Biochemist: The target is the MftR C-terminal domain-containing protein from Frankia.

Target sequence: MTGRGEHAGDVVAATLRAAELVGTARHMPPADLERTFFRIVRDLGEQCGLASEESGVQVAAMVMTLARFTAEILDEWSTEDPDAAETWLSDVVAGIVMEAERRRDADG

Starting binder: SEEEEEISENVKEFLEAFADFVENSDDDDDDFFENEEPFEAIFSALSKFSPEEADQAFRILLKYLKKTGKFQFYLKHFFLLLVYEVFNL

Predicted complex (target, then binder):
């Protein structure tokens, strides 16, 4: 995983992107969500060189499903405290970022 | 009996793989991207979902979470799966 090791900060970028996708899923109607996720995955697929449109659709469906599940569970959990959802998301992102930075420092 | 919804085989496969992932996950795991075997089973099942199957899986999972109260535990795992998928794009 030498190329991925060179992108050790990519876990941080992936985490921030995942949080953005969850936020999008929390606030966007389902029909708009599908279009938005197809666009996002198509752009990522062009960057990553996905071999086929079928692969891009499959990845978009997985990403959308995961983001949607996270968003809906988060909203259900935080029904009585709307700030709790944003706080949870911010806290989990901070935790992952801090852990990723500790590992980078230890390696380096 | 409750009005019964036929559970898709794809949804059953997902729920079983996710339960195994959750049961085998430890808070002590410092290298959570190193063991990809549980992720592969979950993603294989997810890749087969129709929109209707995603809705079914969510309803079943939410019913379980309301019954058990384990929202934050499952939220962490779903978020980590999402991070993993985004990381590997």
């Amino acid at each position: 995983m030498t190329g991925r090791g060179e992108h050790a900060g990519d876990v941080v970028a992936a985490t921030l992107r995942a949080a953005e996708l969850v936020g999008t899923a929390r606030h966007m109607p389902p029909a708009d969500l599908e279009r938005t996720f197809f666009r996002i995955v198509r752009d990522l697929g062009e960057q990553c060189g996905l071999a086929s449109e079928e692969s891009g659709v499959q990845v978009a469906a997985m990403v959308m499903t995961l983001a949607r599940f996270t968003a809906e569970i988060l909203d259900e959990w935080s029904t009585e405290d709307p700030d709790a959802a944003e706080t949870w998301l911010s806290d989990v992102v901070a935790g992952i970022v801090m852990e990723a930075e500790r590992r980078r420092d230890a390696d380096g | 009996s409750e009005e019964e919804e036929e559970i898709s085989e794809n949804v059953k496969e997902f729920l079983e793989a996710f339960a195994d992932f959750v049961e085998n996950s430890d808070d002590d795991d410092d290298d959570f991207f190193e063991n990809e075997e549980p992720f592969e089973a979950i993603f294989s099942a997810l890749s087969k979902f129709s929109p209707e199957e995603a809705d079914q899986a969510f309803r079943i999972l939410l019913k379980y979470l309301k019954k058990t109260g384990k929202f934050q535990f499952y939220l962490k795992h779903f978020f980590l799966l999402l991070v993993y998928e985004v990381f590997n794009l």

Structural biologist: None of these binders has been made or assayed; structures and outcomes alike are predictions.

Biochemist: The first design is p.Leu61Val + p.Leu75Ile. Both leucines touch target Ile73, and binder Leu75 also meets target Thr70, Leu74 and Trp88. Good or bad for binding?

Structural biologist: Neither, by prediction, so the starting binder remains our baseline. Val61 only grazes target Ile73, while Ile75 trades target Thr70 for Trp77. Similar hydrophobic side chains seem acceptable here.

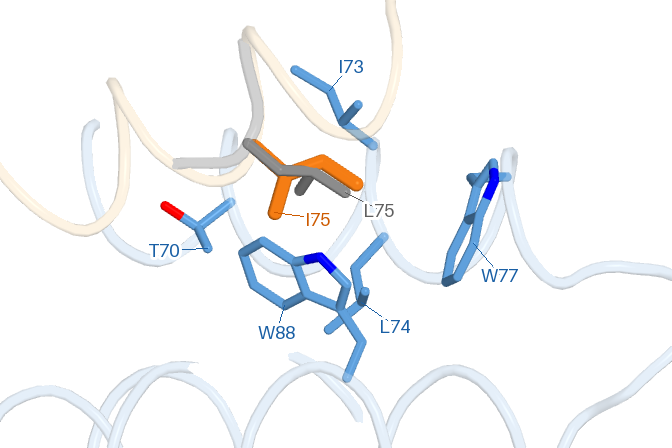
Edit p.Leu75Ile, with the old side chain gray, the new one orange, and target residues including Ile73, Trp77 and Trp88 blue. Throughout, dashed lines are the polar contacts of just the one model drawn; the text counts only contacts that most of the models share.

Biochemist: Binder Ser47 hydrogen-bonds to target Gln58, Leu75 lies against target Ile73 and Leu74, and Lys76 brushes target Trp88. After p.Ser47Tyr + p.Leu75His + p.Lys76Leu, is binding more or less avid?

Structural biologist: Far less avid, the prediction suggests. No reliable pose emerges, so contacts cannot explain it. Polar histidine may suit the hydrophobic site poorly, but no edit is isolated.

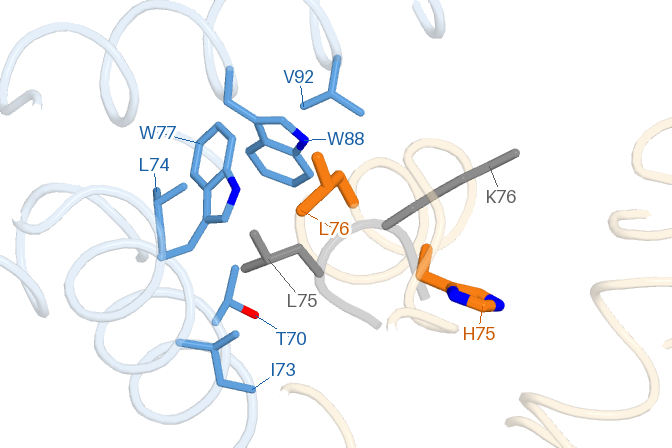
Edits p.Leu75His + p.Lys76Leu laid onto the baseline pose, near target Ile73, Trp88 and Val92.

Biochemist: Is p.Leu80Val + p.Val83Leu + p.Leu89Val bad news? On the target, the old residues touch Ile96, Ala14 with Thr15, and Leu44 with Val59, respectively.

Structural biologist: No, the predicted news is neither good nor bad. Val80 lets go of target Ile96, but Leu83 picks it up, perhaps compensating. Val89 adds target Cys48.

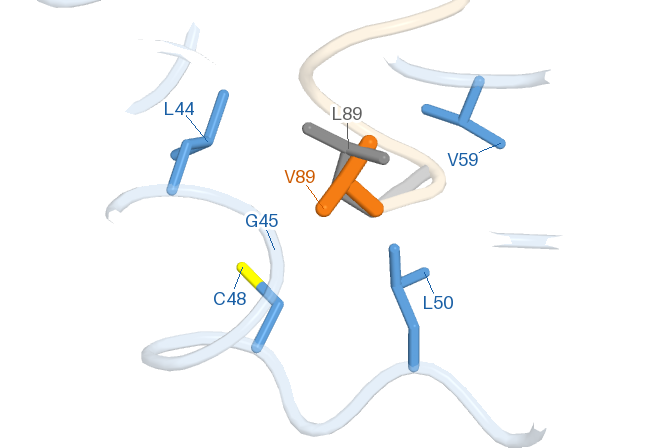
Edit p.Leu89Val beside target Leu44, Cys48 and Val59.

Biochemist: Binder Leu82 nestles among target Ala18, Val63, Leu66 and Ala67, while binder Val83 meets target Ala14 and Thr15. Is binding better with p.Leu82Lys + p.Val83Met?

Structural biologist: No, it is predicted to be far worse. The pose shifts, Lys82 has no lasting contact, and Met83 lands on target Met62, Val63 and Leu66. Burying a charge in leucine's pocket is probably too costly.

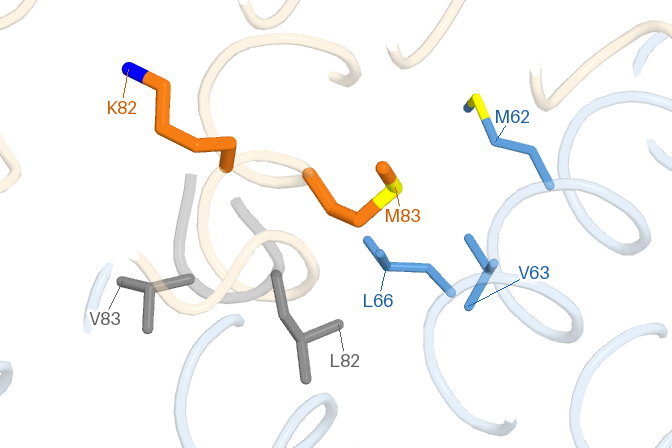
Edits p.Leu82Lys + p.Val83Met near target Met62, Val63 and Leu66, with the old binder laid onto the new pose.

Biochemist: Binder Ala54 skims target Phe69, Gln72 touches target Trp77 and Trp88, and Asn88 has no stable partner. Good or bad: p.Ala54Thr + p.Gln72Val + p.Asn88Trp?

Structural biologist: Neither, as modelled. Thr54 settles against target Phe69, Val72 keeps only target Trp77, and the new tryptophan makes glancing contacts. Binder Asp55 loses its salt bridge to target Arg68, so gains and losses may cancel.

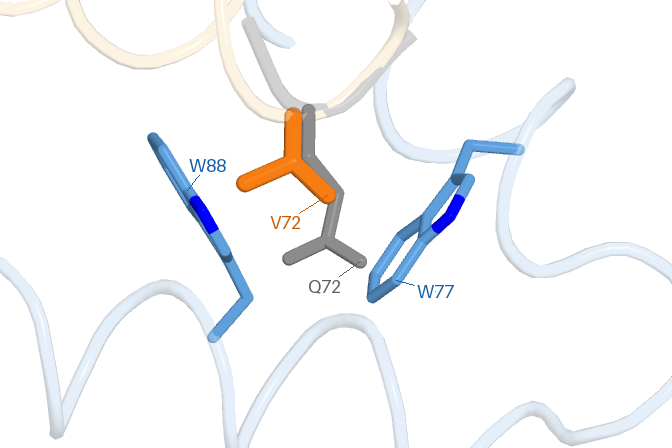
Edit p.Gln72Val beside target Trp77 and Trp88.

Biochemist: Binder Asp31 grazes target Arg103, and binder Phe87 covers target Asp10, Val11 and Ala14. More or less avid after p.Asp31Glu + p.Phe87His?

Structural biologist: Apparently neither; computed binding looks unchanged. Both replacements keep the same partners, suggesting that a more polar ring serves at position 87.

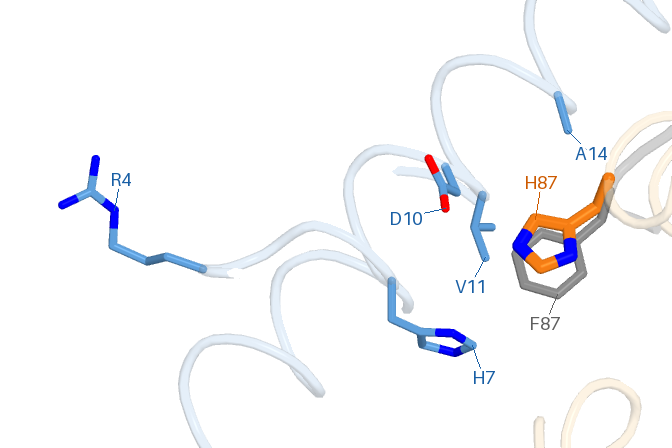
Edit p.Phe87His beside target Asp10, Val11 and Ala14.

Biochemist: Would p.Phe32Pro + p.His77Ala be bad news? Phe32, in a binder loop, just reaches target Arg103, and binder His77 has no regular contact.

Structural biologist: No, neither good nor bad is expected. Neither new residue engages the target, and there was probably little to lose.

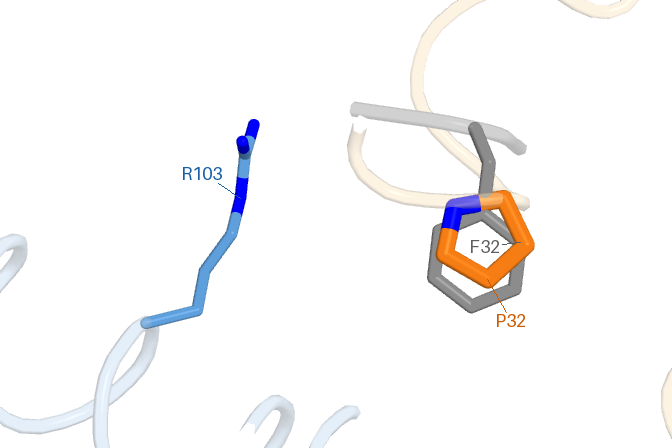
Edit p.Phe32Pro near target Arg103.

Biochemist: Binder Phe43 touches target Met62. In the binder's fourth helix, Glu85 meets target Val63, and Val86 meets target Ala14 and Arg17. Does p.Phe43Leu + p.Glu85Val + p.Val86Leu bind better?

Structural biologist: Yes, better by prediction, and this becomes the baseline. Leu43 keeps target Met62, Val85 skims target Val63 and Leu66, and Leu86 reaches target Arg17, Ala18, Leu21 and Val63. Leucine's longer reach may help, as may removing a charge beside a hydrophobic surface, but the effects cannot be separated.

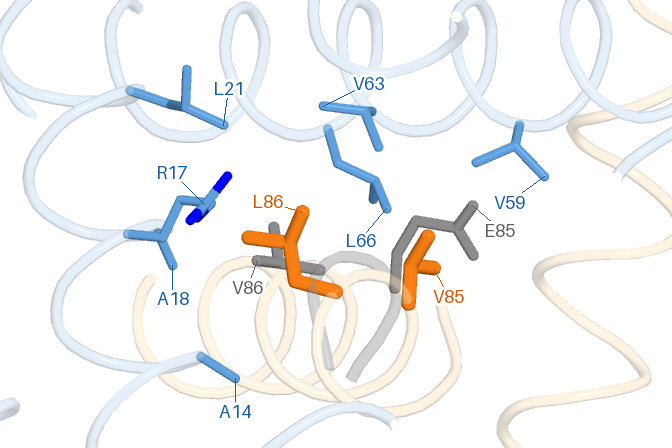
Edits p.Glu85Val + p.Val86Leu near target Arg17, Leu21 and Val63.

Biochemist: Binder Phe79 is surrounded by target Thr15, Ala18, Ala19, Val22, Trp88, Val92 and Ile96, with binder Leu82 in the adjoining pocket. Good or bad: p.Phe79Asn + p.Leu82Tyr?

Structural biologist: Very bad, in the prediction, with no trustworthy pose to inspect. Asparagine plausibly underfills one hydrophobic site while tyrosine crowds the other.

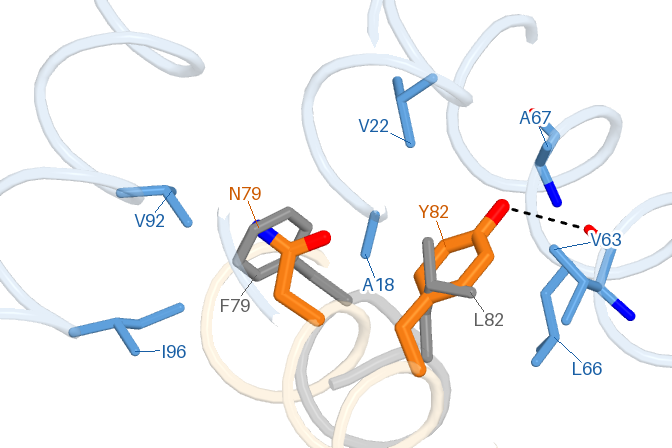
Edits p.Phe79Asn + p.Leu82Tyr with target Ala18, Val22, Leu66 and Ile96.

Biochemist: Binder Leu65 and Leu75 share target Ile73, the latter also touching target Thr70, Leu74 and Trp88. After p.Leu65Asp + p.Leu75Asp, more or less avid?

Structural biologist: Much less, it seems from the model. Asp65 disengages and Asp75 retains only target Ile73. Carboxylates are hard to strip of water, which likely makes them poor partners for this greasy patch.

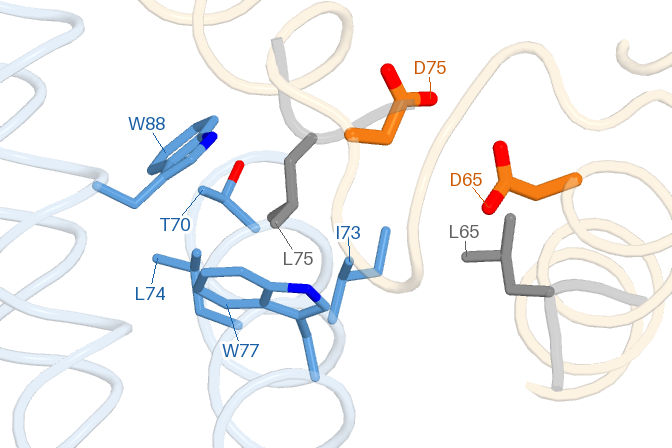
Edits p.Leu65Asp + p.Leu75Asp near target Ile73, Leu74 and Trp88.

Biochemist: Binder Phe71 rests on target Ile73, Glu76 and Trp77, next to the patch under binder Leu75. Is p.Phe71Tyr + p.Leu75Phe bad news?

Structural biologist: No, predicted binding holds about level. Tyr71 exchanges target Ile73 for Glu80, and Phe75 exchanges it for target Trp77. There appears to be room for aromatic rings.

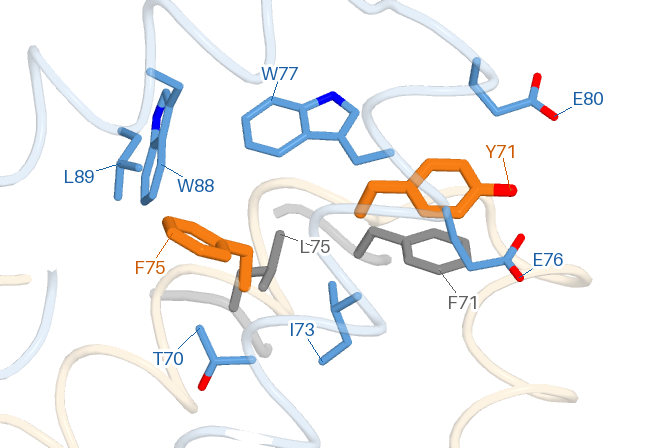
Edits p.Phe71Tyr + p.Leu75Phe near target Trp77, Glu80 and Trp88.

Biochemist: Does p.Phe71Ala + p.Leu82Ala bind better? It trims that ring over target Ile73 and the leucine between target Ala18 and Leu66.

Structural biologist: No, far worse, as computed. Ala71 keeps only target Trp77, and Ala82 only target Leu66. Methyl groups probably leave too much space unfilled.

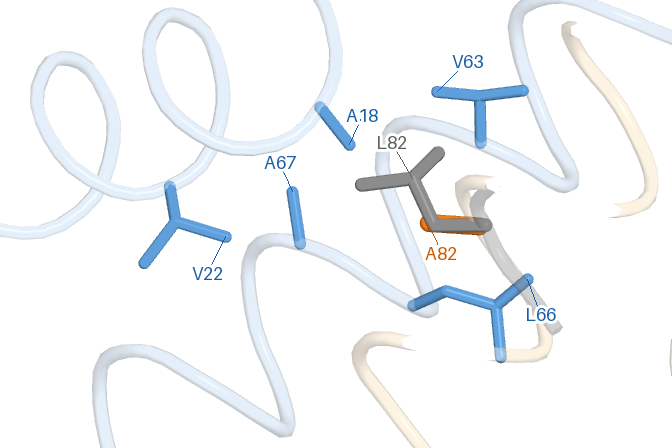
Edit p.Leu82Ala among target Ala18, Val63, Leu66 and Ala67.

Biochemist: Binder Ala54 brushes target Phe69, Phe79 fills its broad pocket, and Asn88 lacks a partner. Good or bad: p.Ala54Met + p.Phe79Asn + p.Asn88Asp?

Structural biologist: Bad, with a large predicted loss. Met54 reaches target Thr65 and Asp88 stays free, but Asn79 holds only target Trp88. The emptied pocket is the likeliest cause, although this asparagine never appears without other edits.

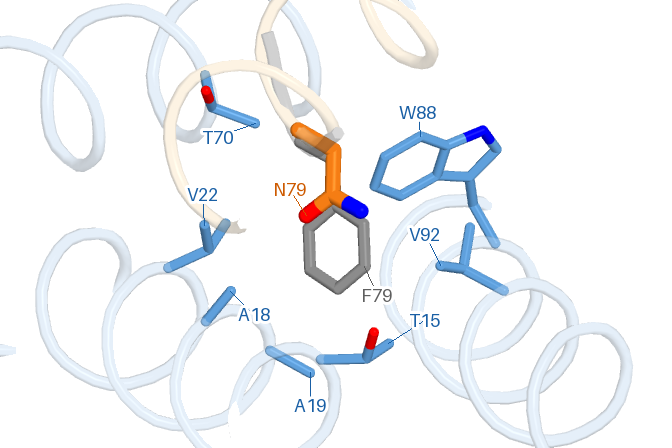
Edit p.Phe79Asn among target Thr15, Val22, Trp88 and Val92.

Biochemist: More or less avid after p.Asp30Ile + p.Leu81Arg + p.Asn88Glu? Of these binder residues, only Leu81 has a steady partner in the baseline, target Leu66.

Structural biologist: Apparently neither; modelled binding is similar. Arg81 still touches target Leu66, and the other two remain unengaged. Arginine's aliphatic stem may stand in for leucine while its charge stays in water.

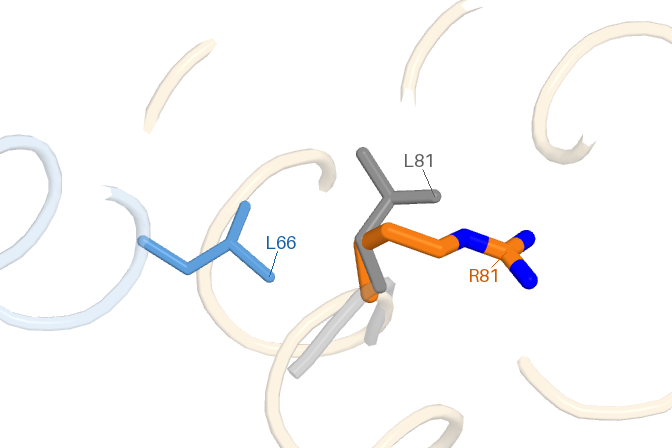
Edit p.Leu81Arg beside target Leu66.

Biochemist: Binder Phe32 and Glu34 have no firm contacts in the baseline, whereas Phe79 spans the pocket from target Thr15 to Ile96. Is p.Phe32Ile + p.Glu34Asp + p.Phe79Tyr bad news?

Structural biologist: No, nor good, by prediction. Ile32 stays free and Asp34 forms a salt bridge with target Arg103. Tyr79 keeps the ring's contacts and hydrogen-bonds to the target backbone at Thr15 and Ala19. The new bonds may merely repay the cost of shedding water.

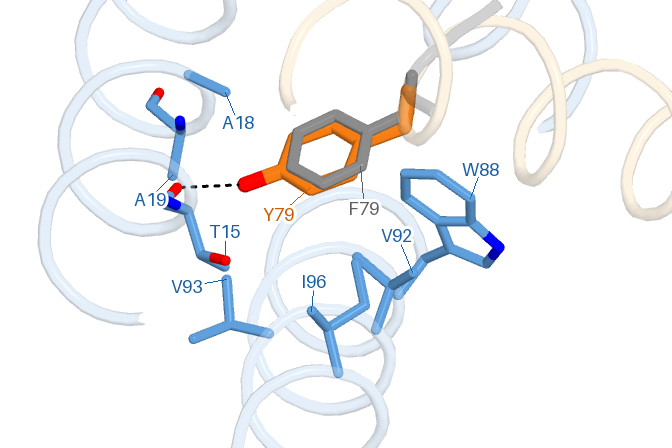
Edit p.Phe79Tyr among target Thr15, Ala19, Trp88 and Ile96.

Biochemist: Binder Leu65 and Phe71 both lean on target Ile73. Is binding better with p.Leu65Phe + p.Phe71Ala?

Structural biologist: No, it is expected to be worse. Phe65 keeps target Ile73, but Ala71 loses both it and target Glu76. A ring at 65 seemingly cannot replace the one at 71.

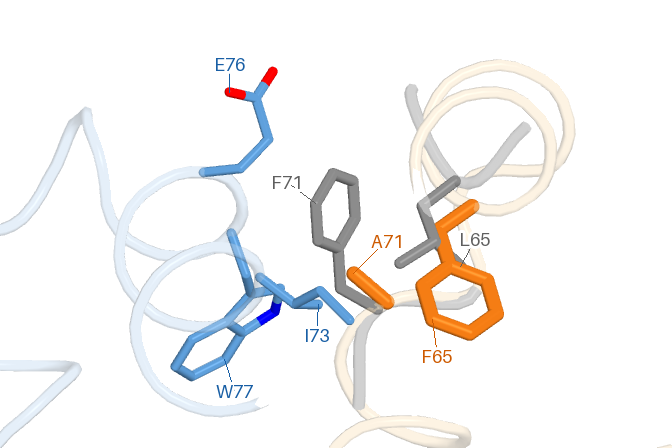
Edits p.Leu65Phe + p.Phe71Ala beside target Ile73, Glu76 and Trp77.

Biochemist: Binder Phe58 covers target Phe69, Glu72 and Ile73; binder Leu81 and, faintly, Val85 touch target Leu66. Good or bad: p.Phe58Val + p.Leu81Ala + p.Val85Ala?

Structural biologist: Neither, the prediction says. Val58 gives up target Ile73, which binder Leu62 picks up, and both alanines stay near target Leu66. Bulk seems dispensable at these positions.

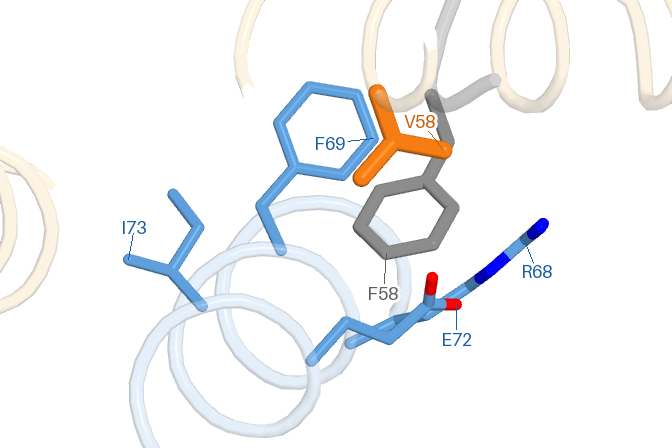
Edit p.Phe58Val beside target Phe69, Glu72 and Ile73.

Biochemist: Phe14, in the binder's first helix, meets target Phe69, while binder Glu36 has no lasting contact. More or less avid after p.Phe14Tyr + p.Glu36Ile?

Structural biologist: Less avid, as modelled. Tyr14 scarcely reaches target Phe69, and Ile36 finds no partner. The hydroxyl may disturb the ring packing, though an effect of isoleucine on the binder's fold is also possible.

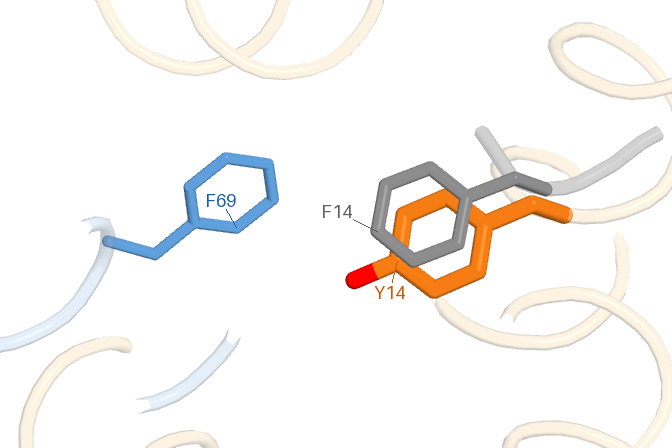
Edit p.Phe14Tyr beside target Phe69.

Biochemist: Binder Lys76 grazes target Trp88, and binder Phe78 lies on target Phe69 and Ile73. Is p.Lys76Leu + p.Phe78Leu bad news?

Structural biologist: No, it is good news for predicted binding, and both edits are kept. Leu76 lightly touches target Trp88 and Val92, while Leu78 sits against target Phe69 and Thr70. Binder Ala57 and Leu61 gain contact with target Phe69 and Ile73, respectively. The smaller residue at 78 may let its neighbours settle, but neither edit can take sole credit.

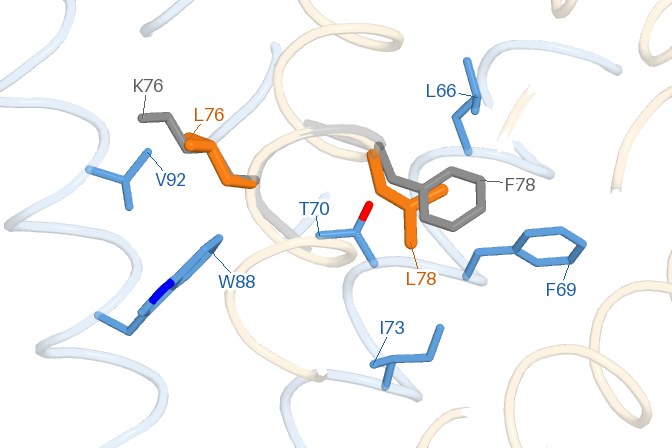
Edits p.Lys76Leu + p.Phe78Leu near target Phe69, Thr70, Trp88 and Val92.

Biochemist: Which design is best overall?

Structural biologist: That one, carrying p.Phe43Leu + p.Lys76Leu + p.Phe78Leu + p.Glu85Val + p.Val86Leu. It is predicted to bind far better than the start, with a confidently modelled interface.

Final binder: SEEEEEISENVKEFLEAFADFVENSDDDDDDFFENEEPFEAILSALSKFSPEEADQAFRILLKYLKKTGKFQFYLLHLFLLLVYVLFNL

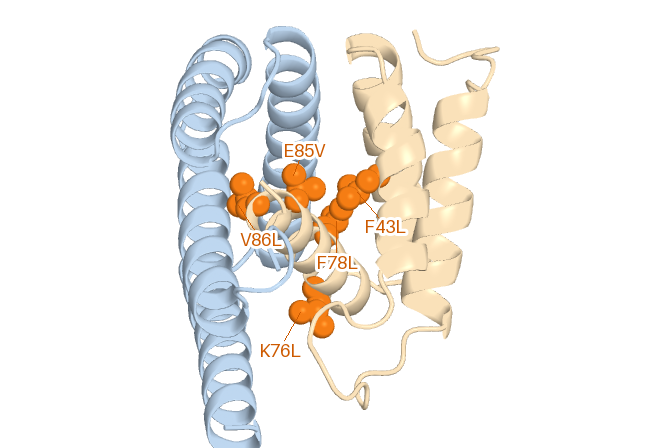
The final complex, with the target pale blue, the binder pale orange and side chains that differ from the start as orange spheres.

Biochemist: So what does this target want from a binder?

Structural biologist: The predictions favor a well-fitted hydrophobic fourth helix. Binder position 79 suits phenylalanine or tyrosine, in the pocket lined by target Ala18, Val22 and Ile96. Position 82 suits leucine, against target Val63, Leu66 and Ala67. Around target Ile73 and Trp77, they favor an aromatic ring at binder position 71 and leucine, isoleucine or phenylalanine at 75. Leucines at 43 and 86 with valine at 85 are favored as a group, as are leucines at 76 and 78.

The other helices cover target Met62 and Phe69, where binder Phe14 seems worth keeping, and binder Asp55 and Lys66 form salt bridges to target Arg68 and Glu76. Binder positions 58, 81, 87 and 88 tolerate change, and extra polar bonds bring no evident gain. The things to avoid, inferred from combined edits, are charged or strongly polar residues at 65, 75, 79 and 82, alanine at 71 or 82, and a bulky ring at 82.